The starting design is an 85-residue minibinder whose strands and loops lie against a helix and a long adjoining loop of its target, a DUF3168 domain-containing protein.

Target sequence: MTLIVHPDVDQLAVDYFANALAAQGHAQHVGKKVPTKNRPDRFLRVFSNGGPDVSLIATRAQIVAQLYDIDGPRCAATANLVAGLGKAAVGYLFDGYPHVAEARKLGGPTDLDDPDVKTHVRYQVVLEWLIRAKH

Starting binder sequence: GRRYVIRAFPNPADLPLVVHFLLADDPARVDADSQVASFVVSPDLEVTELGTGADSDEEEPALRAARSPEARERMREVVRERRRQ

In silico complex, binder last:
């Protein structure tokens, strides 16, 4: 019997982008939530909207990345970087396993204001990752 | 009971290491919603706070712990241990 363990895709995305941005010299807070206390001048909110299983071990997941920055031009530039990094996620080792098997951009970057965060510009990038479970 | 978990996902040794500080009831079952603070540790072992996800009175002790000198030294030790492997 083969045990199928699906990864925490939100944590996978947070960890990937935090590390990838830091490696590019753009280290910043990356999380699933918009910070409310001590809100940084720039941060990335990223999460999975899920998606269909394509096999017993694979799911096609939509990854939503939202770049927040008090500086509009810098936000747009970082959004382009995040779009590129999101497409380059194949082979990233999460807890020692390369869960992302395919990666493509579905949309963005798009200037998409957050009415609850008026101090920051927000850009959104939507990606699709094919996520395979460790087996 | 609740405890603090440090998650670090190393870049190559000459690049910065991002460290997440999380509050969890079960350290085997942490998730992205439990992130209290994030830090980057430079190759020179300088620890810089990137931001905080903590936004409640319940999370304030965890945030205070993450900002402590003890937690910063633990983050440096994670980097040192990674380099020995």
């Amino acid at each position: 019997m083969t045990l199928i363990v699906h990864p925490d895709v939100d944590q996978l995305a947070v960890d990937y982008f935090a590390n990838a941005l830091a490696a590019q010299g753009h280290a910043q807070h990356v999380g699933k939530k918009v910070p409310t206390k001590n809100r940084p001048d720039r941060f990335l909110r990223v999460f999975s909207n899920g998606g269909p299983d394509v096999s017993l071990i694979a799911t096609r997941a939509q990854i939503v990345a939202q770049l927040y920055d008090i500086d509009g031009p810098r936000c747009a530039a970082t959004a382009n970087l995040v779009a590129g990094l999101g497409k380059a996620a194949v082979g990233y080792l999460f807890d020692g396993y390369p869960h992302v098997a395919e990666a493509r951009k579905l949309g963005g970057p798009t200037d998409l204001d957050d009415p609850d965060v008026k101090t920051h510009v927000r850009y959104q990038v939507v990606l699709e990752w094919l996520i395979r479970a460790k087996h | 009971g609740r405890r603090y978990v440090i998650r670090a996902f190393p870049n190559p040794a000459d690049l910065p290491l991002v460290v997440h500080f999380l509050l969890a009831d079960d350290p085997a079952r942490v998730d992205a919603d439990s992130q209290v603070a994030s830090f980057v540790v430079s190759p020179d072992l300088e620890v810089t706070e990137l931001g905080t996800g903590a936004d409640s009175d319940e999370e304030e002790p965890a945030l205070r712990a993450a900002r402590s000198p003890e937690a910063r030294e633990r983050m440096r030790e994670v980097v040192r241990e990674r380099r020995r492997q």

All structures are predicted, and each outcome comes from comparing computed interfaces, not from measurement. Every mutation is in the binder and is judged against the baseline, the best design so far.

## Trial 1: F9T

Binder loop residue F9 rests against target D15. True or false: F9T strengthens binding?

Result: False; predicted binding is essentially unchanged, and the baseline stays. Threonine meets target A18 and N19 instead, and binder P10 gains target N19 and Y92, apparently an even trade.

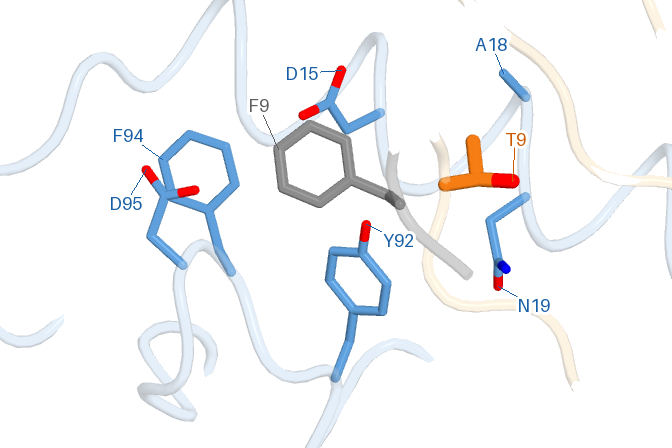
F9T near target D15, A18, N19 and Y92, with the old side chain gray, the new one orange and target residues blue. In every panel, a dashed line is a polar contact in that particular model; the discussion ignores those that don't recur across predictions.

## Trial 2: G51S

G51, in the binder's fourth strand, grazes target H29 and P40. Is it true that G51S and the baseline bind about equally?

Result: No, the variant is predicted to bind worse. Its placement is uncertain, but there may be little room for a side chain here.

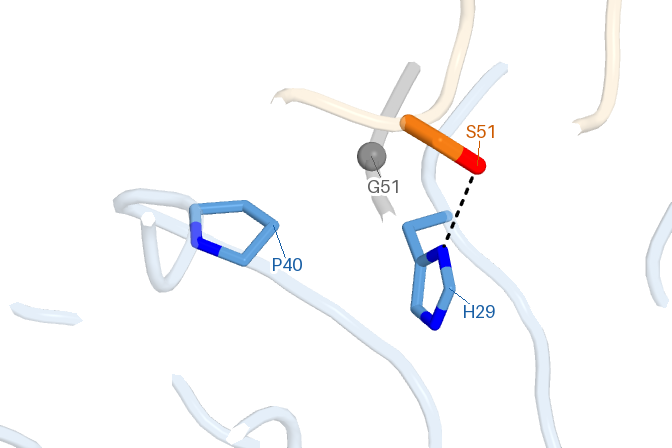
G51S beside target H29 and P40.

## Trial 3: R7E

R7, in the binder's first strand, forms salt bridges with target D15 and D95. Is there any binding benefit from R7E?

Result: None; it is a predicted liability. No reliable pose emerges, though glutamate would plausibly repel both aspartates.

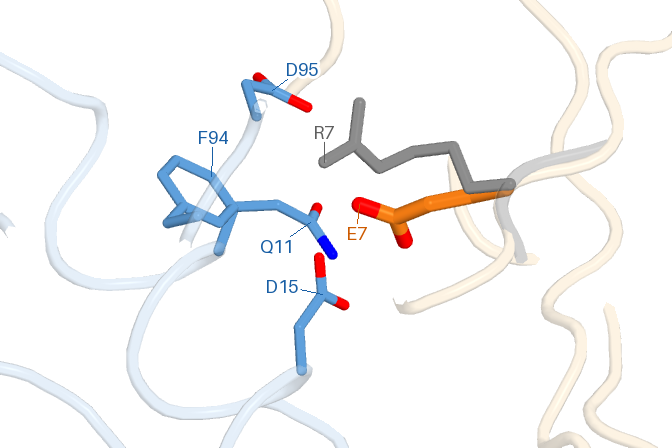
R7E laid onto the baseline's pose, near target D15 and D95.

## Trial 4: Q35V

Binder loop residue Q35 hydrogen-bonds to the backbone of target V30. How would Q35V change the interaction?

Result: It is expected to weaken it. The modelled arrangement is doubtful, but valine's side chain cannot hydrogen-bond, a likely cause.

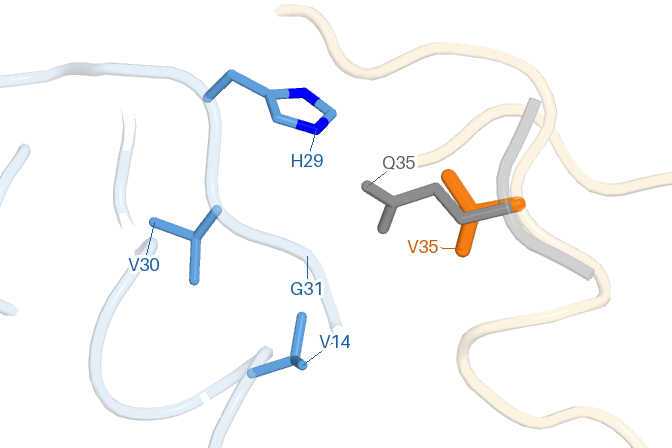
Q35V laid onto the baseline's pose, near target H29, V30 and G31.

## Trial 5: N11Q/G53Y

In the binder's loops, N11 touches target N19 and hydrogen-bonds to its backbone, while G53 skims target H29. Does N11Q/G53Y gain or lose affinity?

Result: It gains predicted affinity and becomes the baseline. Binder Q11 keeps the old contacts and adds a hydrogen bond to target N19. Y53 lies against target H29, K33 and P35, hydrogen-bonding to H29 and the K33 backbone. Either mutation, or both, could be responsible.

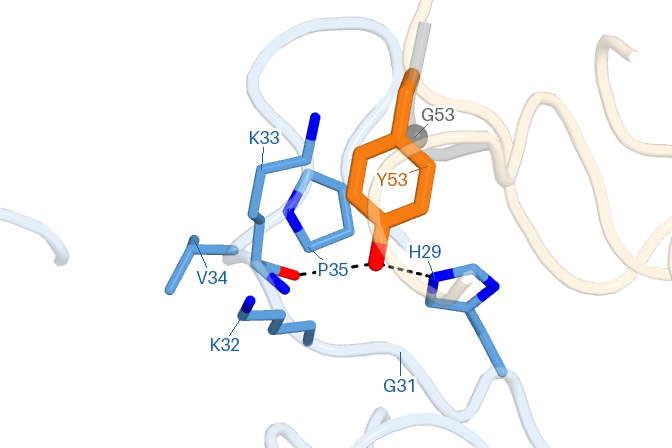
G53Y beside target H29, K33 and P35.

## Trial 6: A54V

Binder loop residue A54 lightly brushes target T36 and K37. True or false: A54V strengthens binding?

Result: False; predicted binding gets far weaker. The binder cannot be placed reliably; perhaps branched valine crowds the target loop.

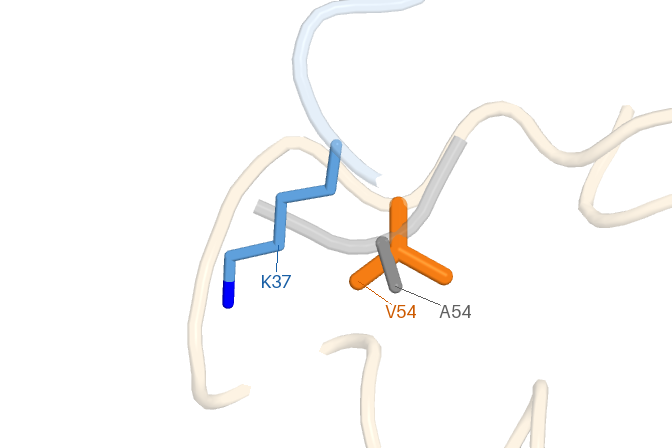
A54V beside target K37.

## Trial 7: L50V

L50, in the binder's fourth strand, nestles against target A27, Q28 and H29. The claim is that L50V and the baseline bind about equally. True or false?

Result: False; the variant is predicted to bind far worse. Its pose is unresolved, but valine may be too short to cover this patch.

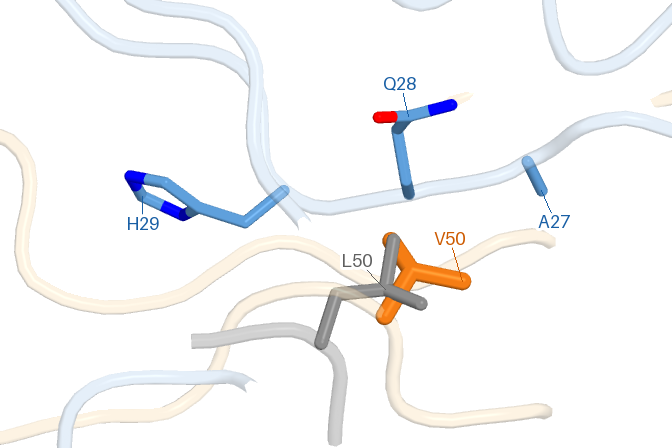
L50V beside target A27, Q28 and H29.

## Trial 8: Q11L

Binder Q11 hydrogen-bonds to the side chain and backbone of target N19. Does Q11L bring any benefit?

Result: None; it is a large predicted liability. No dependable pose emerges, though leucine's lack of a polar amide could be the reason.

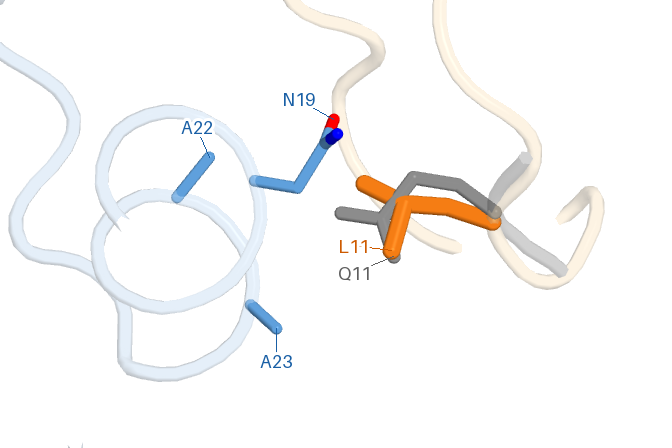
Q11L near target N19, A22 and A23.

## Trial 9: F9T

In the current baseline, binder F9 leans on target D15, A18 and N19. How would F9T change the interaction now?

Result: It is predicted to strengthen it greatly, and joins the baseline. T9 hydrogen-bonds to target D15, bonds through its backbone to target N19 and touches target Y92. Binder R7 gains target F94 and binder P16 gains target A22 and A23, while binder Q11 loses its bond to the N19 backbone.

A small hydroxyl side chain may let this loop settle against the target helix. The same mutation is neutral in trial 1, so its benefit appears to depend on one or both of N11Q/G53Y.

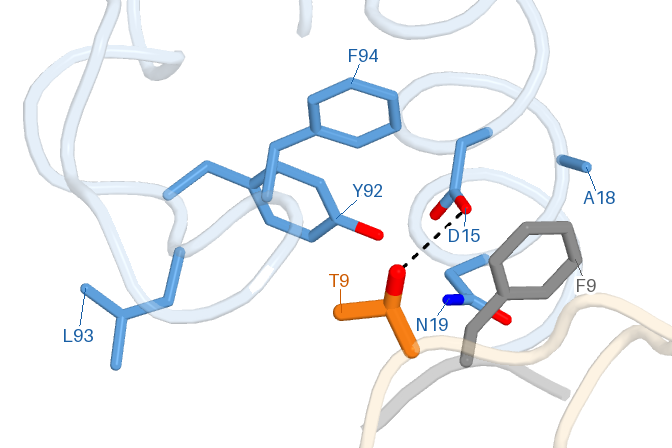
F9T near target D15, N19, Y92 and F94.

## Trial 10: Y53R

Binder Y53 covers target H29, K33 and P35, hydrogen-bonding to the first two. Does Y53R gain or lose affinity?

Result: It loses predicted affinity. Arginine still reaches target K33 and P35, but gives up the hydrogen bonds and brings positive charge close to K33, both probably costly.

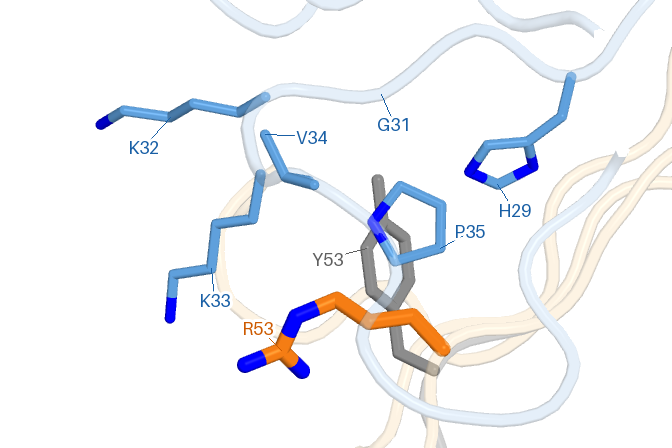
Y53R beside target H29, K33 and P35.

## Trial 11: L50S

Binder L50 sits against target A27, Q28 and H29. True or false: L50S strengthens binding?

Result: False; computed binding is much weaker, with no trustworthy pose. Together with L50V, this suggests the patch needs a nonpolar side chain with leucine's reach.

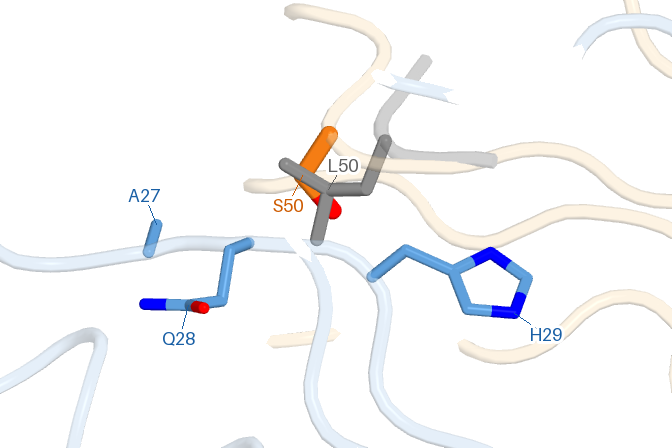
L50S beside target A27, Q28 and H29.

## Trial 12: Q35A

Binder Q35 hydrogen-bonds to the target V30 backbone. Is it true that Q35A and the baseline bind about equally?

Result: No, predicted binding is far worse. Alanine holds no lasting contact. Binder R7 loses target F94 and binder D33 loses its backbone bond to target K33, although binder T52 and Y53 pick up target N38 and G31, respectively. As with valine, the missing glutamine hydrogen bond probably matters.

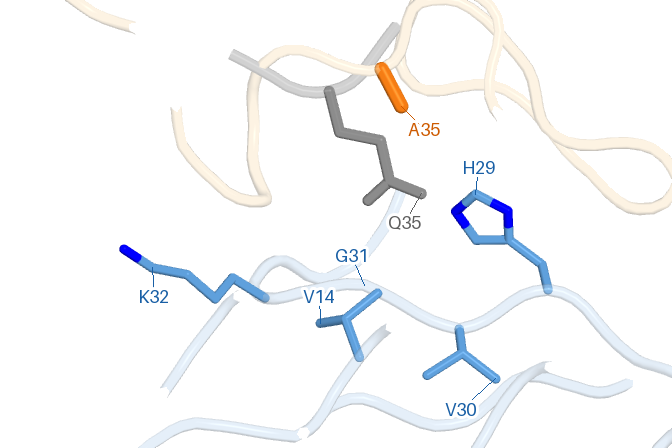
Q35A near target V30, G31 and K32.

## Trial 13: T52G

T52, in the binder's fourth strand, only skirts target P35, K37 and N38. Is there any benefit from T52G?

Result: Yes, a predicted benefit, and the mutation is carried forward. Glycine hardly meets target H29, P35 and K37, but binder E59 gains a salt bridge with target K33. Extra room or backbone freedom may let nearby residues fit better.

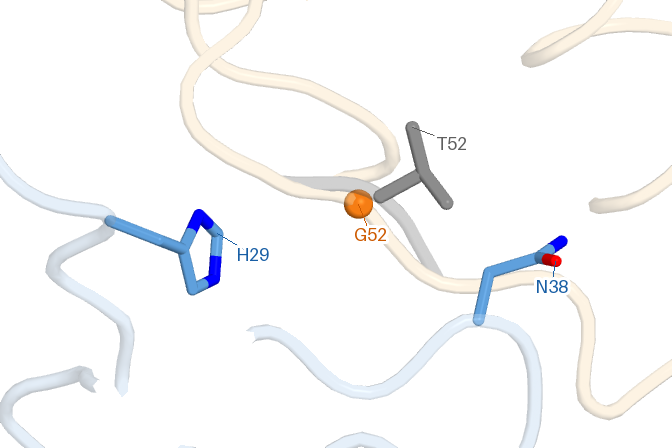
T52G near target H29 and N38.

## Trial 14: V18A

V18, in the binder's second strand, contacts target A18 and N19, with a backbone hydrogen bond to N19. How would V18A change the interaction?

Result: It is expected to weaken it. Alanine keeps the same contacts, so they do not explain the loss.

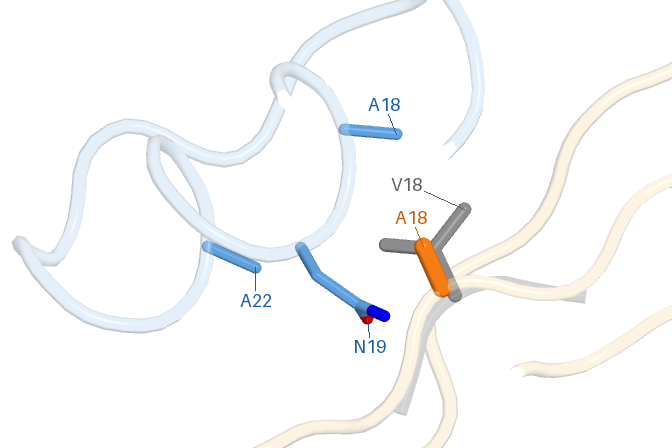
V18A beside target A18, N19 and A22.

## Trial 15: L15R

Binder loop residue L15 rests on target A23. Does L15R gain or lose affinity?

Result: Neither; predicted affinity is about the same, and leucine stays. Arginine only grazes target A23, and binder T9 loses target Y92, suggesting that these contacts are dispensable.

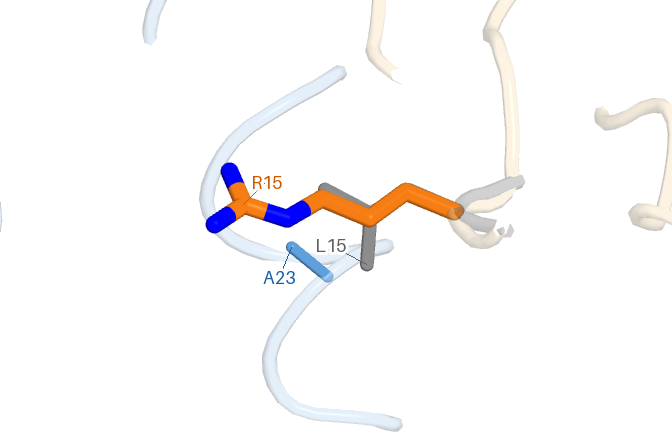
L15R beside target A23.

## Trial 16: Q11N

Binder Q11 now lies against target N19. True or false: Q11N, restoring the starting residue, strengthens binding?

Result: False; predicted binding falls sharply. Asparagine scarcely reaches target N19, binder T9 touches target D15 without its hydrogen bond, and binder L15 and P16 lose target A23. Glutamine's extra length seems to keep the whole loop seated.

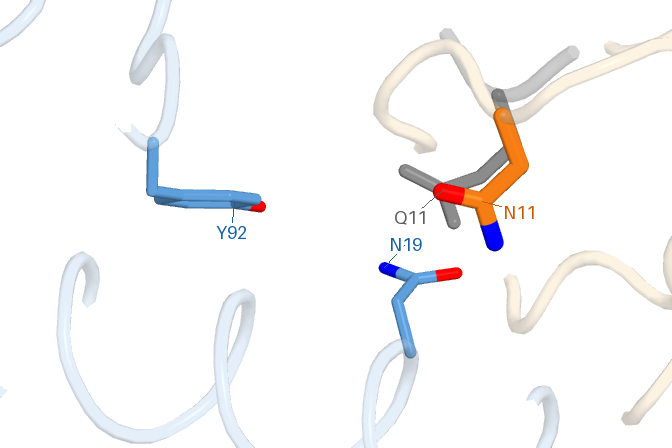
Q11N near target N19 and Y92.

## Trial 17: G52Y

Binder G52 makes only glancing contact with target H29, P35 and K37. The claim is that G52Y and the baseline bind about equally. True or false?

Result: False; the variant is predicted to bind worse. Tyrosine meets target N38, but binder E59 loses its salt bridge with target K33. Like threonine, it may obstruct the fit that glycine allows.

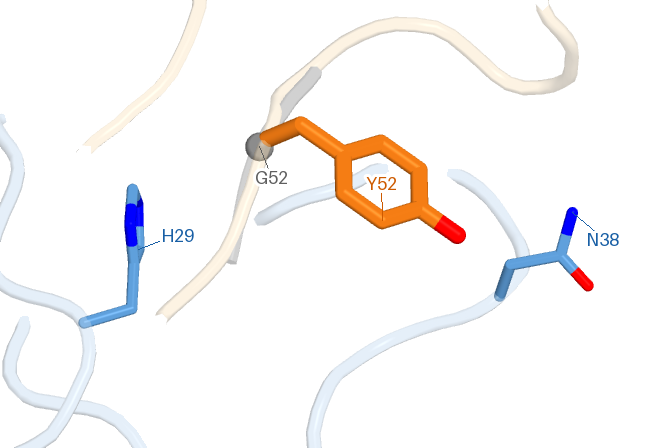
G52Y near target H29 and N38.

## Trial 18: A32G

Binder loop residue A32 tucks against target D10 and K32. Does A32G bring any benefit?

Result: None; it is a predicted liability. Glycine merely brushes target D8, Q11 and K32, and binder D33 loses its backbone bond to target K33. Alanine's methyl group probably both fills space and steadies the loop.

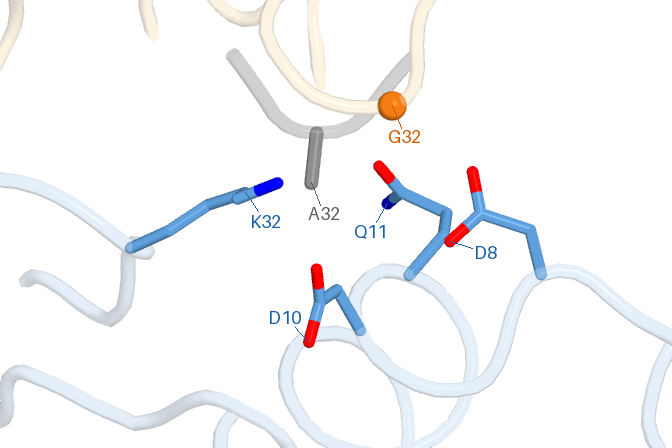
A32G near target D8, D10, Q11 and K32.

## What does this target want from a binder?

The best design carries F9T/N11Q/T52G/G53Y. It has a confidently modelled interface and is predicted to bind far better than the start.

Final binder sequence: GRRYVIRATPQPADLPLVVHFLLADDPARVDADSQVASFVVSPDLEVTELGGYADSDEEEPALRAARSPEARERMREVVRERRRQ

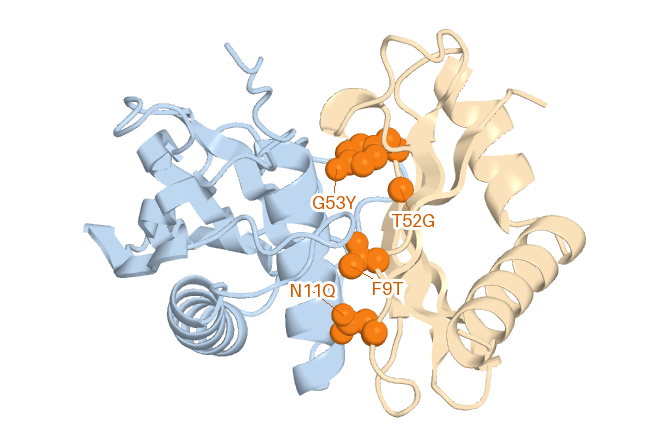
The final complex, with the target pale blue, the binder pale orange and side chains that differ from the start as orange spheres.

Against target helix residues D15 to N19, the predictions favor a small hydroxyl side chain at binder position 9 together with glutamine's long amide at 11, and valine over alanine at 18. Binder position 15 is more forgiving, accepting leucine or arginine.

Along the target loop from A27 to P35, they favor close packing combined with hydrogen bonds to exposed backbone. In the binder, that means leucine at 50, glutamine at 35, tyrosine at 53 and alanine at 32, with glycine at 51 and 52 and a small residue at 54.

The predictions argue against shortening binder positions 11, 35 and 50 or enlarging 51, 52 and 54. They also disfavor placing like charges together, whether glutamate at binder position 7 near target D15 and D95 or arginine at binder position 53 beside target K33.